Designing an antibody Fv against Cas2

The target was the CRISPR-associated endoribonuclease Cas2 from Methylococcaceae, or possibly one domain of it. The site spanned an arginine-rich helix, a neighboring helix bearing glutamates, and nearby strands and loops. All structures and binding effects here were predicted by computation, and none was measured.

Target sequence: MSHSKTYLICYDIRDPKRLRRVHRVTRDFATQVQFSVFEAALKQAELDELVSQLRDLIDPEVDCIGFYSLTPECQKIQLGKSAALNGLILV

Starting antibody: VH: EVKLVESGGGLVQPGGSLKLSCATSGFNLSDSSMYWVRQNSEKRLEWVAFINRSASFIFYADIVKGRFTISRDNAKNTLYLQMSRLKSEDTAMYYCTRKQIRISGWNYDDVDLSDWGQGTLVTVSA VL: DIQMTQTTSSLSASLGDRVTISCRASQDVFDDLNWYQQKPDGTVKLLIFYEDNLRSGVPSRFSGSGSGTDYSLTISNLEQEDIATYFCQQSFFHPGTFGGGTKLEIL

Predicted structure:
Amino acid sequence: MSHSKTYLICYDIRDPKRLRRVHRVTRDFATQVQFSVFEAALKQAELDELVSQLRDLIDPEVDCIGFYSLTPECQKIQLGKSAALNGLILV
Amino acid sequence: EVKLVESGGGLVQPGGSLKLSCATSGFNLSDSSMYWVRQNSEKRLEWVAFINRSASFIFYADIVKGRFTISRDNAKNTLYLQMSRLKSEDTAMYYCTRKQIRISGWNYDDVDLSDWGQGTLVTVSA
Amino acid sequence: DIQMTQTTSSLSASLGDRVTISCRASQDVFDDLNWYQQKPDGTVKLLIFYEDNLRSGVPSRFSGSGSGTDYSLTISNLEQEDIATYFCQQSFFHPGTFGGGTKLEIL
Repeated sequence: MSHSKTYLICYDIRDPKRLRRVHRVTRDFATQVQFSVFEAALKQAELDELVSQLRDLIDPEVDCIGFYSLTPECQKIQLGKSAALNGLILV
Repeated sequence: EVKLVESGGGLVQPGGSLKLSCATSGFNLSDSSMYWVRQNSEKRLEWVAFINRSASFIFYADIVKGRFTISRDNAKNTLYLQMSRLKSEDTAMYYCTRKQIRISGWNYDDVDLSDWGQGTLVTVSA
Repeated sequence: DIQMTQTTSSLSASLGDRVTISCRASQDVFDDLNWYQQKPDGTVKLLIFYEDNLRSGVPSRFSGSGSGTDYSLTISNLEQEDIATYFCQQSFFHPGTFGGGTKLEIL
């Protein structure tokens, strides 16, 4: 029963070094949508691995990371410049 | 000692196909994200493809997307790059590279492209 | 993609000299900047990671500095074995992108 689900991953990390490490871990599992927002297709084992790695990186007193399961039928509305697959951020 | 040995390069005509292999040793491939990077005739280095350790996430440079497929066989300690519909612009030295985990001894202090193979040359010409 | 610029493509120096190679990113890369040495035979090695951290086994005459968009590699007391091309690479964003390289020749 290893089914992939789509997750939106959002974080707010208060320290620059922790932010770098969270970003680097997350980009190996997910496509960047915005600076601190990623979209991932993950099976349960892969989600558990990502959560475990990110838990080790954050300060739970001041940082937060959210994982939100998206249905296949979810609507997406994107205004402005979107980040492309390669994590491209146009300036 | 970390070793990455690329093979499978050669001369191929435009539109042709080629499969590159990278034999790895000296580290646990199943713990490592892997990359292909190429260096063209102008000596510019270009990232080509990325695959994470479980193969759950794969990422390609736009110019190879749809034509190249990265894959891994952790049991055989081997990374692959299947190249199709080759163009003259794909002529390059192709390097296999890895992410080193815990480079400073601290968990999740990782470095991309830490170790490189010797490369295998792909030449696409009529 | 993040553009990485090494404006000096070639540099000549004498044994014992101190040289500095510059690298500029098109935007902040959060000190996630690596330096690589490519020998004439094509061998590529990581020298510096996270802007200023020396990889184990790399001589201490190599050092990195910079922040934000501007970074440098300094080689002190040049030796014959330092003949190589040096590349910077930002490693924060996928895809990691490289500068054009700086070829170091010793007179």

Residues were numbered sequentially along each chain, with no antibody numbering scheme. Each variant was built from and compared with the reference, the best design up to that point.

The first variant changed heavy-chain Tyr108 to Asp and light-chain Asp32 to Leu. The tyrosine had contacted target Asp56 and Leu57, and the aspartate had formed a salt bridge with target Arg24. Predicted affinity fell. Asp108 only grazed target Arg21, while Leu32 lay against target Arg20 and Arg24. Leucine cannot balance an arginine's charge, which may have contributed.

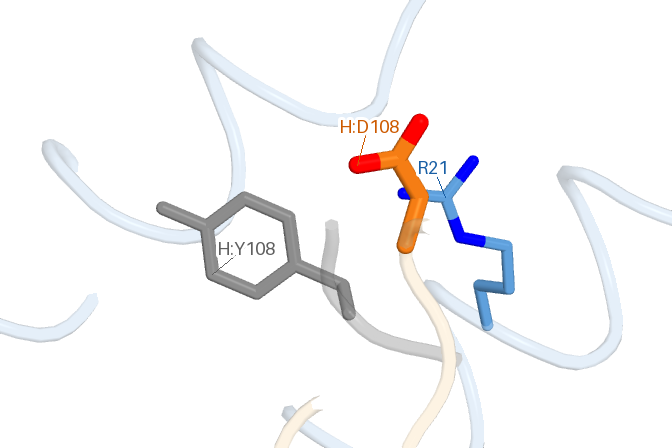
Heavy-chain Tyr108 to Asp near target Arg21, with the old binder overlaid on the new pose, the old side chain gray, the new one orange and target residues blue. Dashes in these pictures mark polar contacts in a single prediction; only those that persist from model to model count as bonds in the text.

Next came heavy-chain Ser33 to His in CDR-H1 and Ser54 to Leu in CDR-H2. Ser33 had only brushed target Asp28, and Ser54 had no lasting contact. Predicted affinity rose, and this variant became the reference. His33 rested against Asp28 and Leu54 against target Glu46, so the larger side chains probably filled space the serines had left empty.

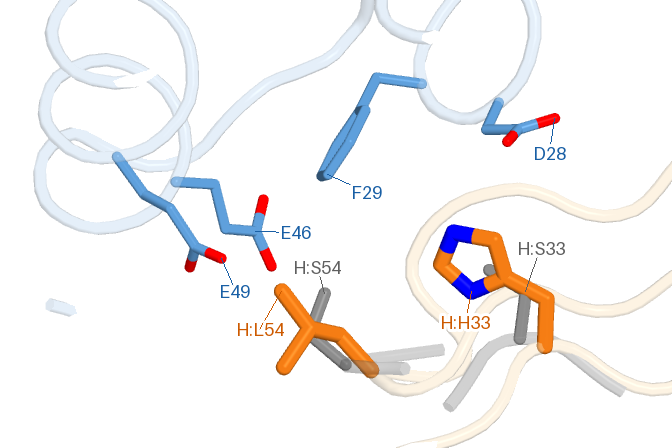
Heavy-chain Ser33 to His and Ser54 to Leu, with target Asp28, Phe29, Glu46 and Glu49.

Heavy-chain Asp110 to Tyr was paired with light-chain Tyr50 to Ser. Asp110 had made a backbone hydrogen bond to target Arg24, and Tyr50 had lain against target Arg20 and Arg24, hydrogen-bonding to the latter. Predicted affinity was lower. Tyr110 reached target Val25 and Gln53, but Ser50 kept only the hydrogen bond. Losing both a ring and a negative charge beside the arginines may have outweighed the added contacts.

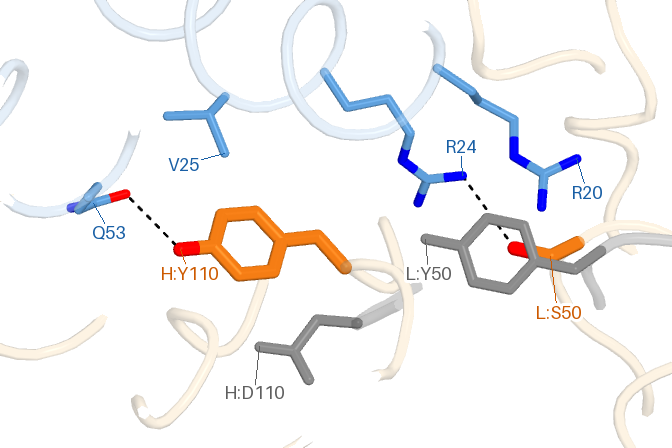
Heavy-chain Asp110 to Tyr and light-chain Tyr50 to Ser, with target Arg20, Arg24, Val25 and Gln53.

Another variant combined heavy-chain Asn107 to Asp, at a CDR-H3 position without a stable contact, and light-chain Phe93 to Gln, replacing a ring that lay against target Phe35. With higher predicted affinity, it became the reference. Asp107 formed a salt bridge with target Lys17, while Gln93 skimmed target Arg27 and Gln32. Extra negative charge plausibly suited this basic surface, though neither edit was tested alone.

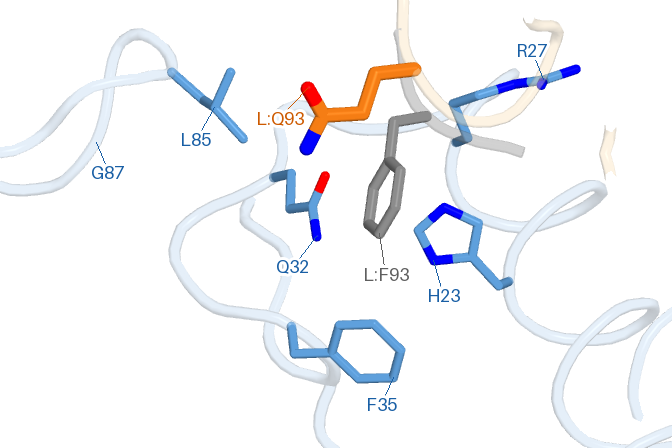
Light-chain Phe93 to Gln, with target His23, Arg27, Gln32 and Phe35.

Heavy-chain Asn52 to Asp and Asp109 to Glu followed. Asn52 had hydrogen-bonded to the backbone of target Asp28, and Asp109 had salt-bridged target Arg20 and Arg21. Predicted affinity fell sharply. Neither replacement held a contact, and heavy-chain Leu54 left the target's glutamates. Aspartate lacks asparagine's side-chain hydrogen-bond donor and may have been repelled by Asp28, while the longer glutamate may have misplaced its charge.

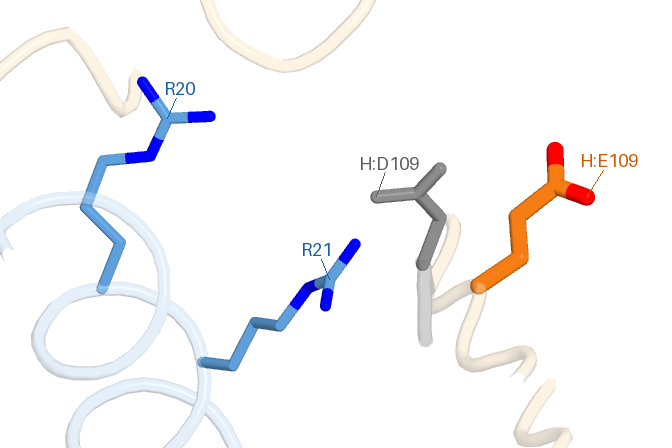
Heavy-chain Asp109 to Glu, with target Arg20 and Arg21.

Within CDR-H3, heavy-chain Lys99 to Arg accompanied Trp106 to Gly. The lysine had salt-bridged target Asp28, and the tryptophan had contacted target Arg18, Arg21, Leu57 and Ile58. The result was lower predicted affinity. Arg99 kept the bridge, but Gly106 had no lasting contact. Removing the large ring and loosening the loop could have been costly.

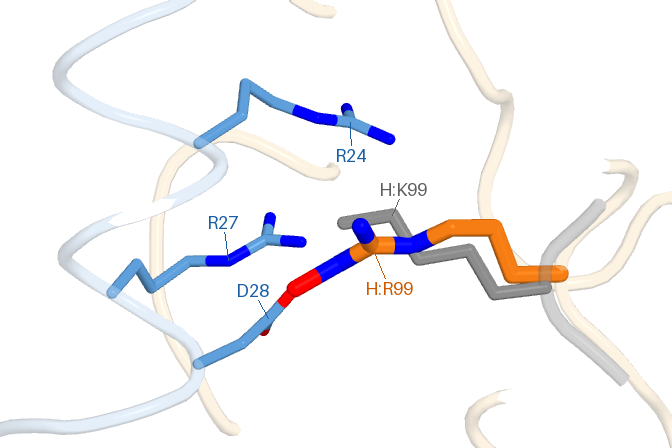
Heavy-chain Lys99 to Arg, with target Arg24, Arg27 and Asp28.

In CDR-H2, heavy-chain Ser56 to Arg was tried with Phe57 to Leu. Ser56 had touched target Glu46, and Phe57 had covered the target from Asp28 through Thr31. Predicted affinity was much lower. The pose shifted, and Leu57 did not reach Thr31. Arg56 gained a salt bridge to Glu46 but sat near target Lys43, whose positive charge may have offset the benefit.

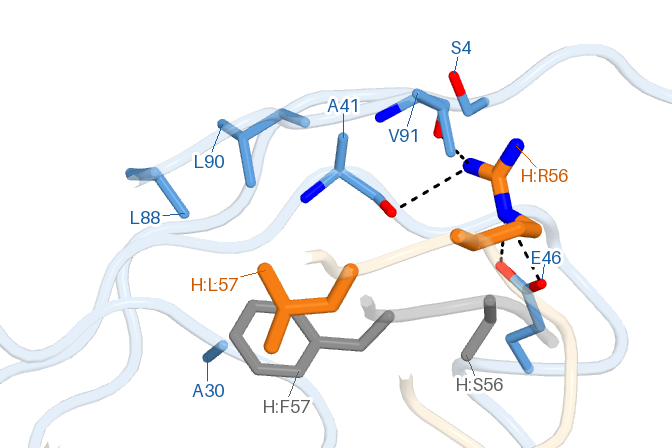
Heavy-chain Ser56 to Arg and Phe57 to Leu, with target residues including Ala30, Ala41 and Glu46.

The next edits were heavy-chain Arg53 to Tyr and Leu113 to Met. Arg53 had salt-bridged target Glu49, whereas Leu113 had no regular partner. Predicted affinity rose, and both edits entered the reference. Tyr53 lay against Glu49 and hydrogen-bonded to it and to target Gln53. A ring tipped with a hydroxyl seemed to suit this helix, although Met113, still without a contact, could have helped indirectly.

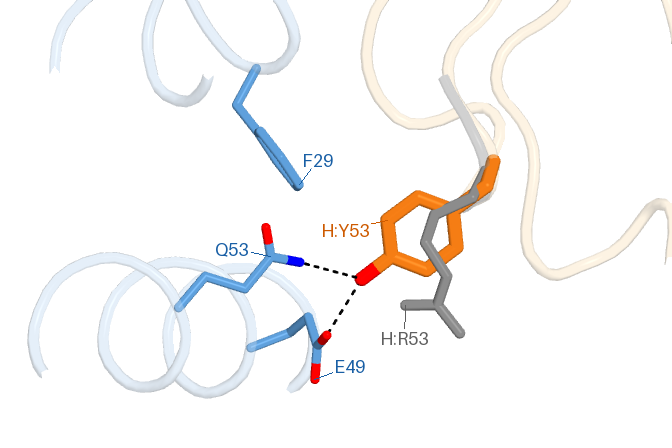
Heavy-chain Arg53 to Tyr, with target Phe29, Glu49 and Gln53.

Heavy-chain Phe57 to Leu returned alongside heavy-chain Tyr108 to Phe. Phe57 still spanned target Asp28 through Thr31, while Tyr108 by then only grazed target Arg21. Predicted affinity fell steeply. Leu57 again missed Thr31, and Phe108 just brushed target Lys17. The repeated pattern suggested that leucine was a poor substitute for the flat ring, though it was never tried alone.

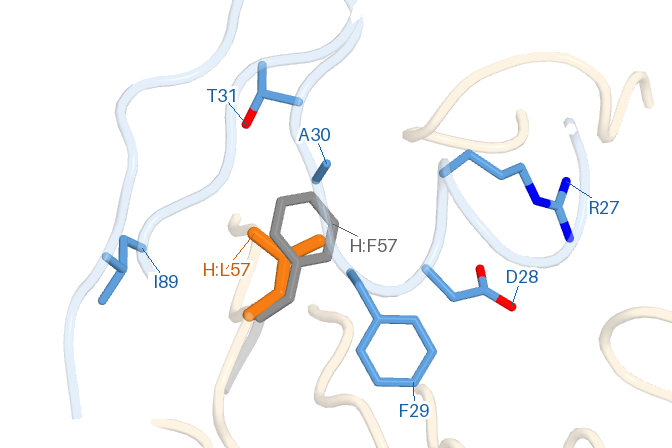
Heavy-chain Phe57 to Leu, with target Arg27 through Thr31 and Ile89.

One variant made heavy-chain Phe50 to Asn and light-chain Phe30 to Glu, replacing rings that had rested on target Asp28 and Phe35, respectively. Its predicted affinity was far lower. Neither new residue kept a contact, and light-chain Phe92 left target His23. The smaller, polar side chains probably could not supply the same close fit.

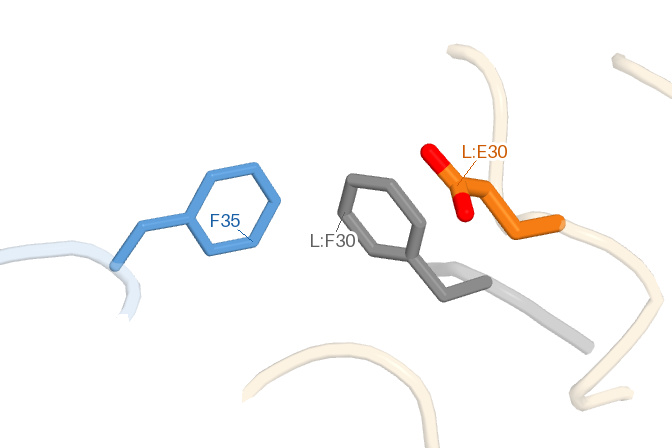
Light-chain Phe30 to Glu, with target Phe35.

Heavy-chain Lys99 to Arg was then joined by light-chain Phe30 to Arg, at the positions contacting target Asp28 and Phe35, respectively. Predicted affinity fell. Both contacts survived, but Arg99 sat near target Arg24 as well as Arg27. Adding positive charge to an antibody facing a basic helix may have been unfavorable.

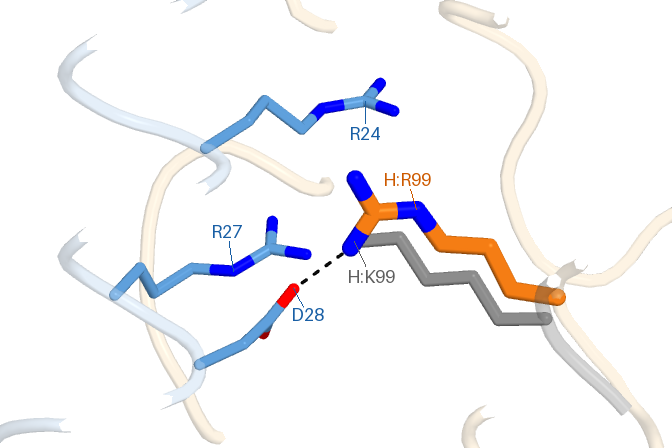
Heavy-chain Lys99 to Arg, with target Arg24, Arg27 and Asp28.

Heavy-chain His33 to Tyr came with the reversal of heavy-chain Tyr53 to Arg. His33 had lain against target Asp28, and Tyr53 had engaged target Glu49 and Gln53. A large fall in predicted affinity followed. Tyr33 still touched Asp28, while Arg53 recovered its Glu49 salt bridge but missed Gln53. This fitted a preference for tyrosine at 53, though the bulkier Tyr33 may also have hurt.

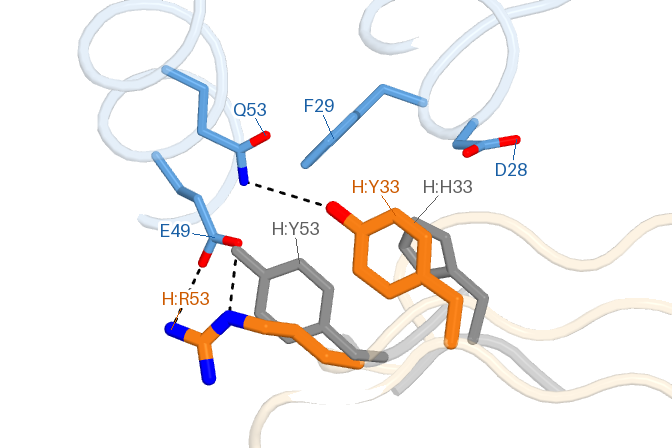
Heavy-chain His33 to Tyr and Tyr53 to Arg, with target Asp28, Phe29, Glu49 and Gln53.

Heavy-chain Phe50 to Trp and Leu54 to Phe enlarged residues that had touched target Asp28 and the Glu46 and Glu49 pair, respectively. Predicted affinity was substantially lower. Trp50 stayed on Asp28, but Phe54 merely skimmed target Ala45. The pose moved, heavy-chain Asn52 lost its hydrogen bond, and heavy-chain Phe57 lost part of its footprint, suggesting crowding around CDR-H2.

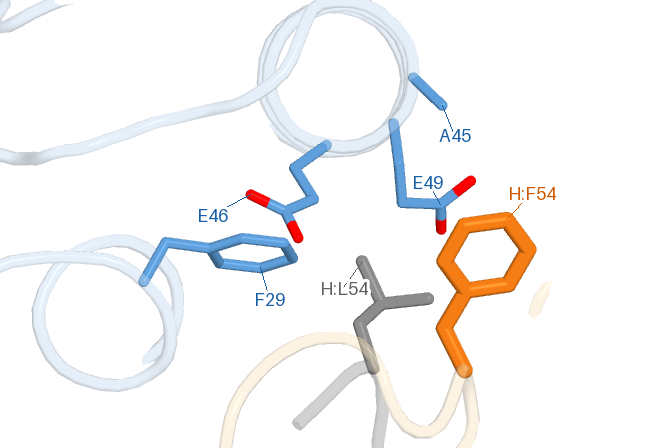
Heavy-chain Leu54 to Phe, with target Phe29, Ala45, Glu46 and Glu49.

Heavy-chain Phe50 to Trp, at the ring against target Asp28, was also combined with heavy-chain Tyr35 to Asp, at a position with no lasting target contact. Predicted affinity again fell markedly. Trp50 still met Asp28, and Asp35 found no partner. The contacts explained little, but tryptophan may have been too large, or Tyr35 may have supported the antibody's own structure.

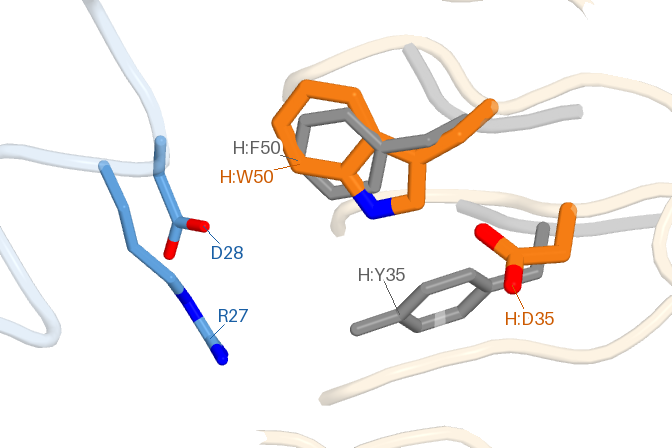
Heavy-chain Phe50 to Trp and Tyr35 to Asp, with target Arg27 and Asp28.

Light-chain Asp31 to Tyr and Phe92 to Ala were tested together. Asp31 had salt-bridged target Arg20, and Phe92 had nestled against target His23 and Phe35. Predicted affinity was lower. In a shifted pose, Tyr31 held no contact and Ala92 made only a backbone hydrogen bond to His23. The missing charge and the missing ring were both plausible causes.

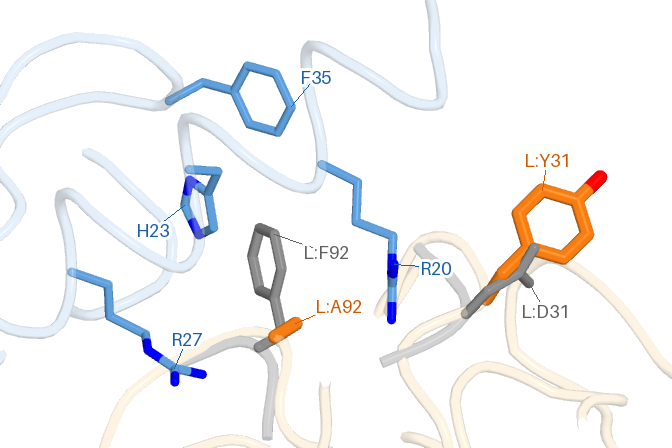
Light-chain Asp31 to Tyr and Phe92 to Ala, with target Arg20, His23, Arg27 and Phe35.

Heavy-chain Phe57 to Gly removed the ring covering target Asp28 through Thr31, while heavy-chain Tyr108 to Glu replaced a residue grazing target Arg21. Predicted affinity fell, though less than in the Leu57 variants. Both new residues made only glancing contacts. Heavy-chain Phe59 gained contact with target Ala30, perhaps compensating in part, so side-chain size at 57 did not explain the outcomes by itself.

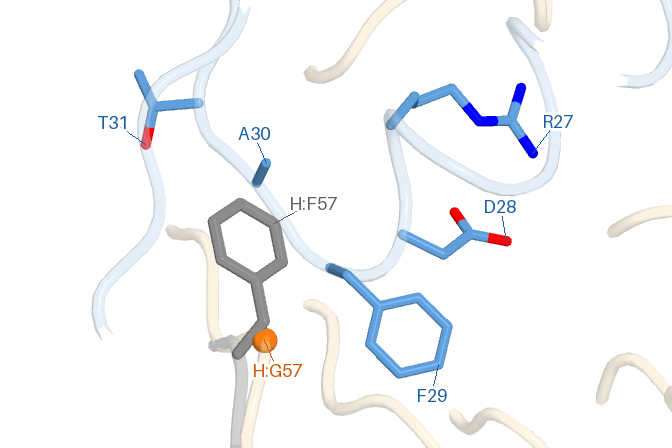
Heavy-chain Phe57 to Gly, with target Arg27 through Thr31.

Heavy-chain Tyr35 to Asp was paired with heavy-chain Lys99 to Asp. Tyr35 had no stable partner, while Lys99 had salt-bridged target Asp28 close to target Arg27. This variant had lower predicted affinity. The pose shifted, and neither aspartate held a contact. Reversing the charge removed the bridge and may have introduced repulsion from Asp28.

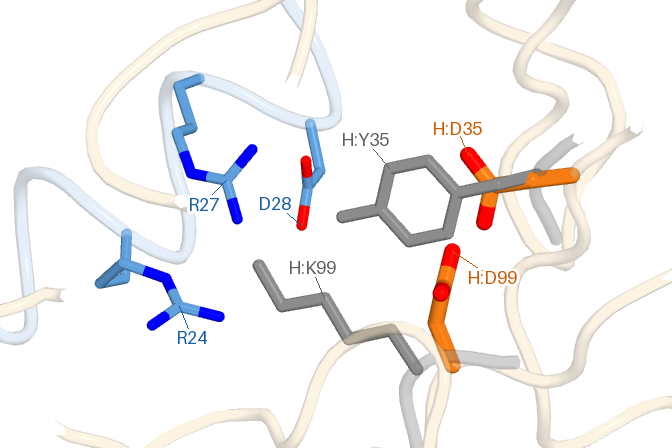
Heavy-chain Tyr35 to Asp and Lys99 to Asp, with target Arg24, Arg27 and Asp28.

The best design carried heavy-chain Ser33 to His, Arg53 to Tyr, Ser54 to Leu, Asn107 to Asp and Leu113 to Met, plus light-chain Phe93 to Gln. Its predicted affinity was far higher than the starting antibody's, and its interface was modelled with confidence.

Best design: VH: EVKLVESGGGLVQPGGSLKLSCATSGFNLSDSHMYWVRQNSEKRLEWVAFINYLASFIFYADIVKGRFTISRDNAKNTLYLQMSRLKSEDTAMYYCTRKQIRISGWDYDDVDMSDWGQGTLVTVSA VL: DIQMTQTTSSLSASLGDRVTISCRASQDVFDDLNWYQQKPDGTVKLLIFYEDNLRSGVPSRFSGSGSGTDYSLTISNLEQEDIATYFCQQSFQHPGTFGGGTKLEIL

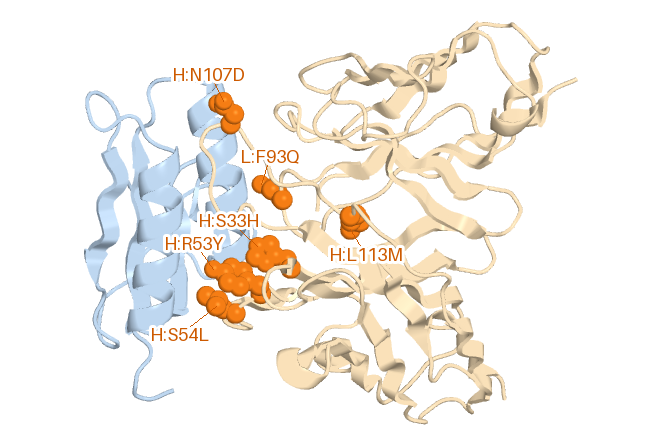
The whole final complex, with the target pale blue, the binder pale orange and side chains that differ from the start as orange spheres.

Because edits came in pairs, preferences at single positions remained inferences. Around target Asp28, the predictions favored a snug heavy-chain cluster: His33 and Phe50 for shape, Asn52 for a hydrogen bond, Lys99 for a salt bridge, and the Phe57 ring extending to target Thr31. Against the helix bearing target Glu46, Glu49 and Gln53, they favored uncharged heavy-chain residues, namely the hydrogen-bonding Tyr53, the moderately sized Leu54 and the small Ser56.

Along the target's basic helix, the predictions favored aspartates at heavy-chain 107 and 109 near Arg21 and at light-chain 31 and 32 against Arg20 and Arg24. They also favored keeping the light-chain rings of Tyr50 on target Arg24, Phe30 on target Phe35, and Phe92 on target His23 and Phe35. The changes they argued against were removing these rings or charges, enlarging heavy-chain Phe50 or Leu54, replacing heavy-chain Phe57, putting acidic residues beside target Asp28, and adding arginines, even where a salt bridge could form.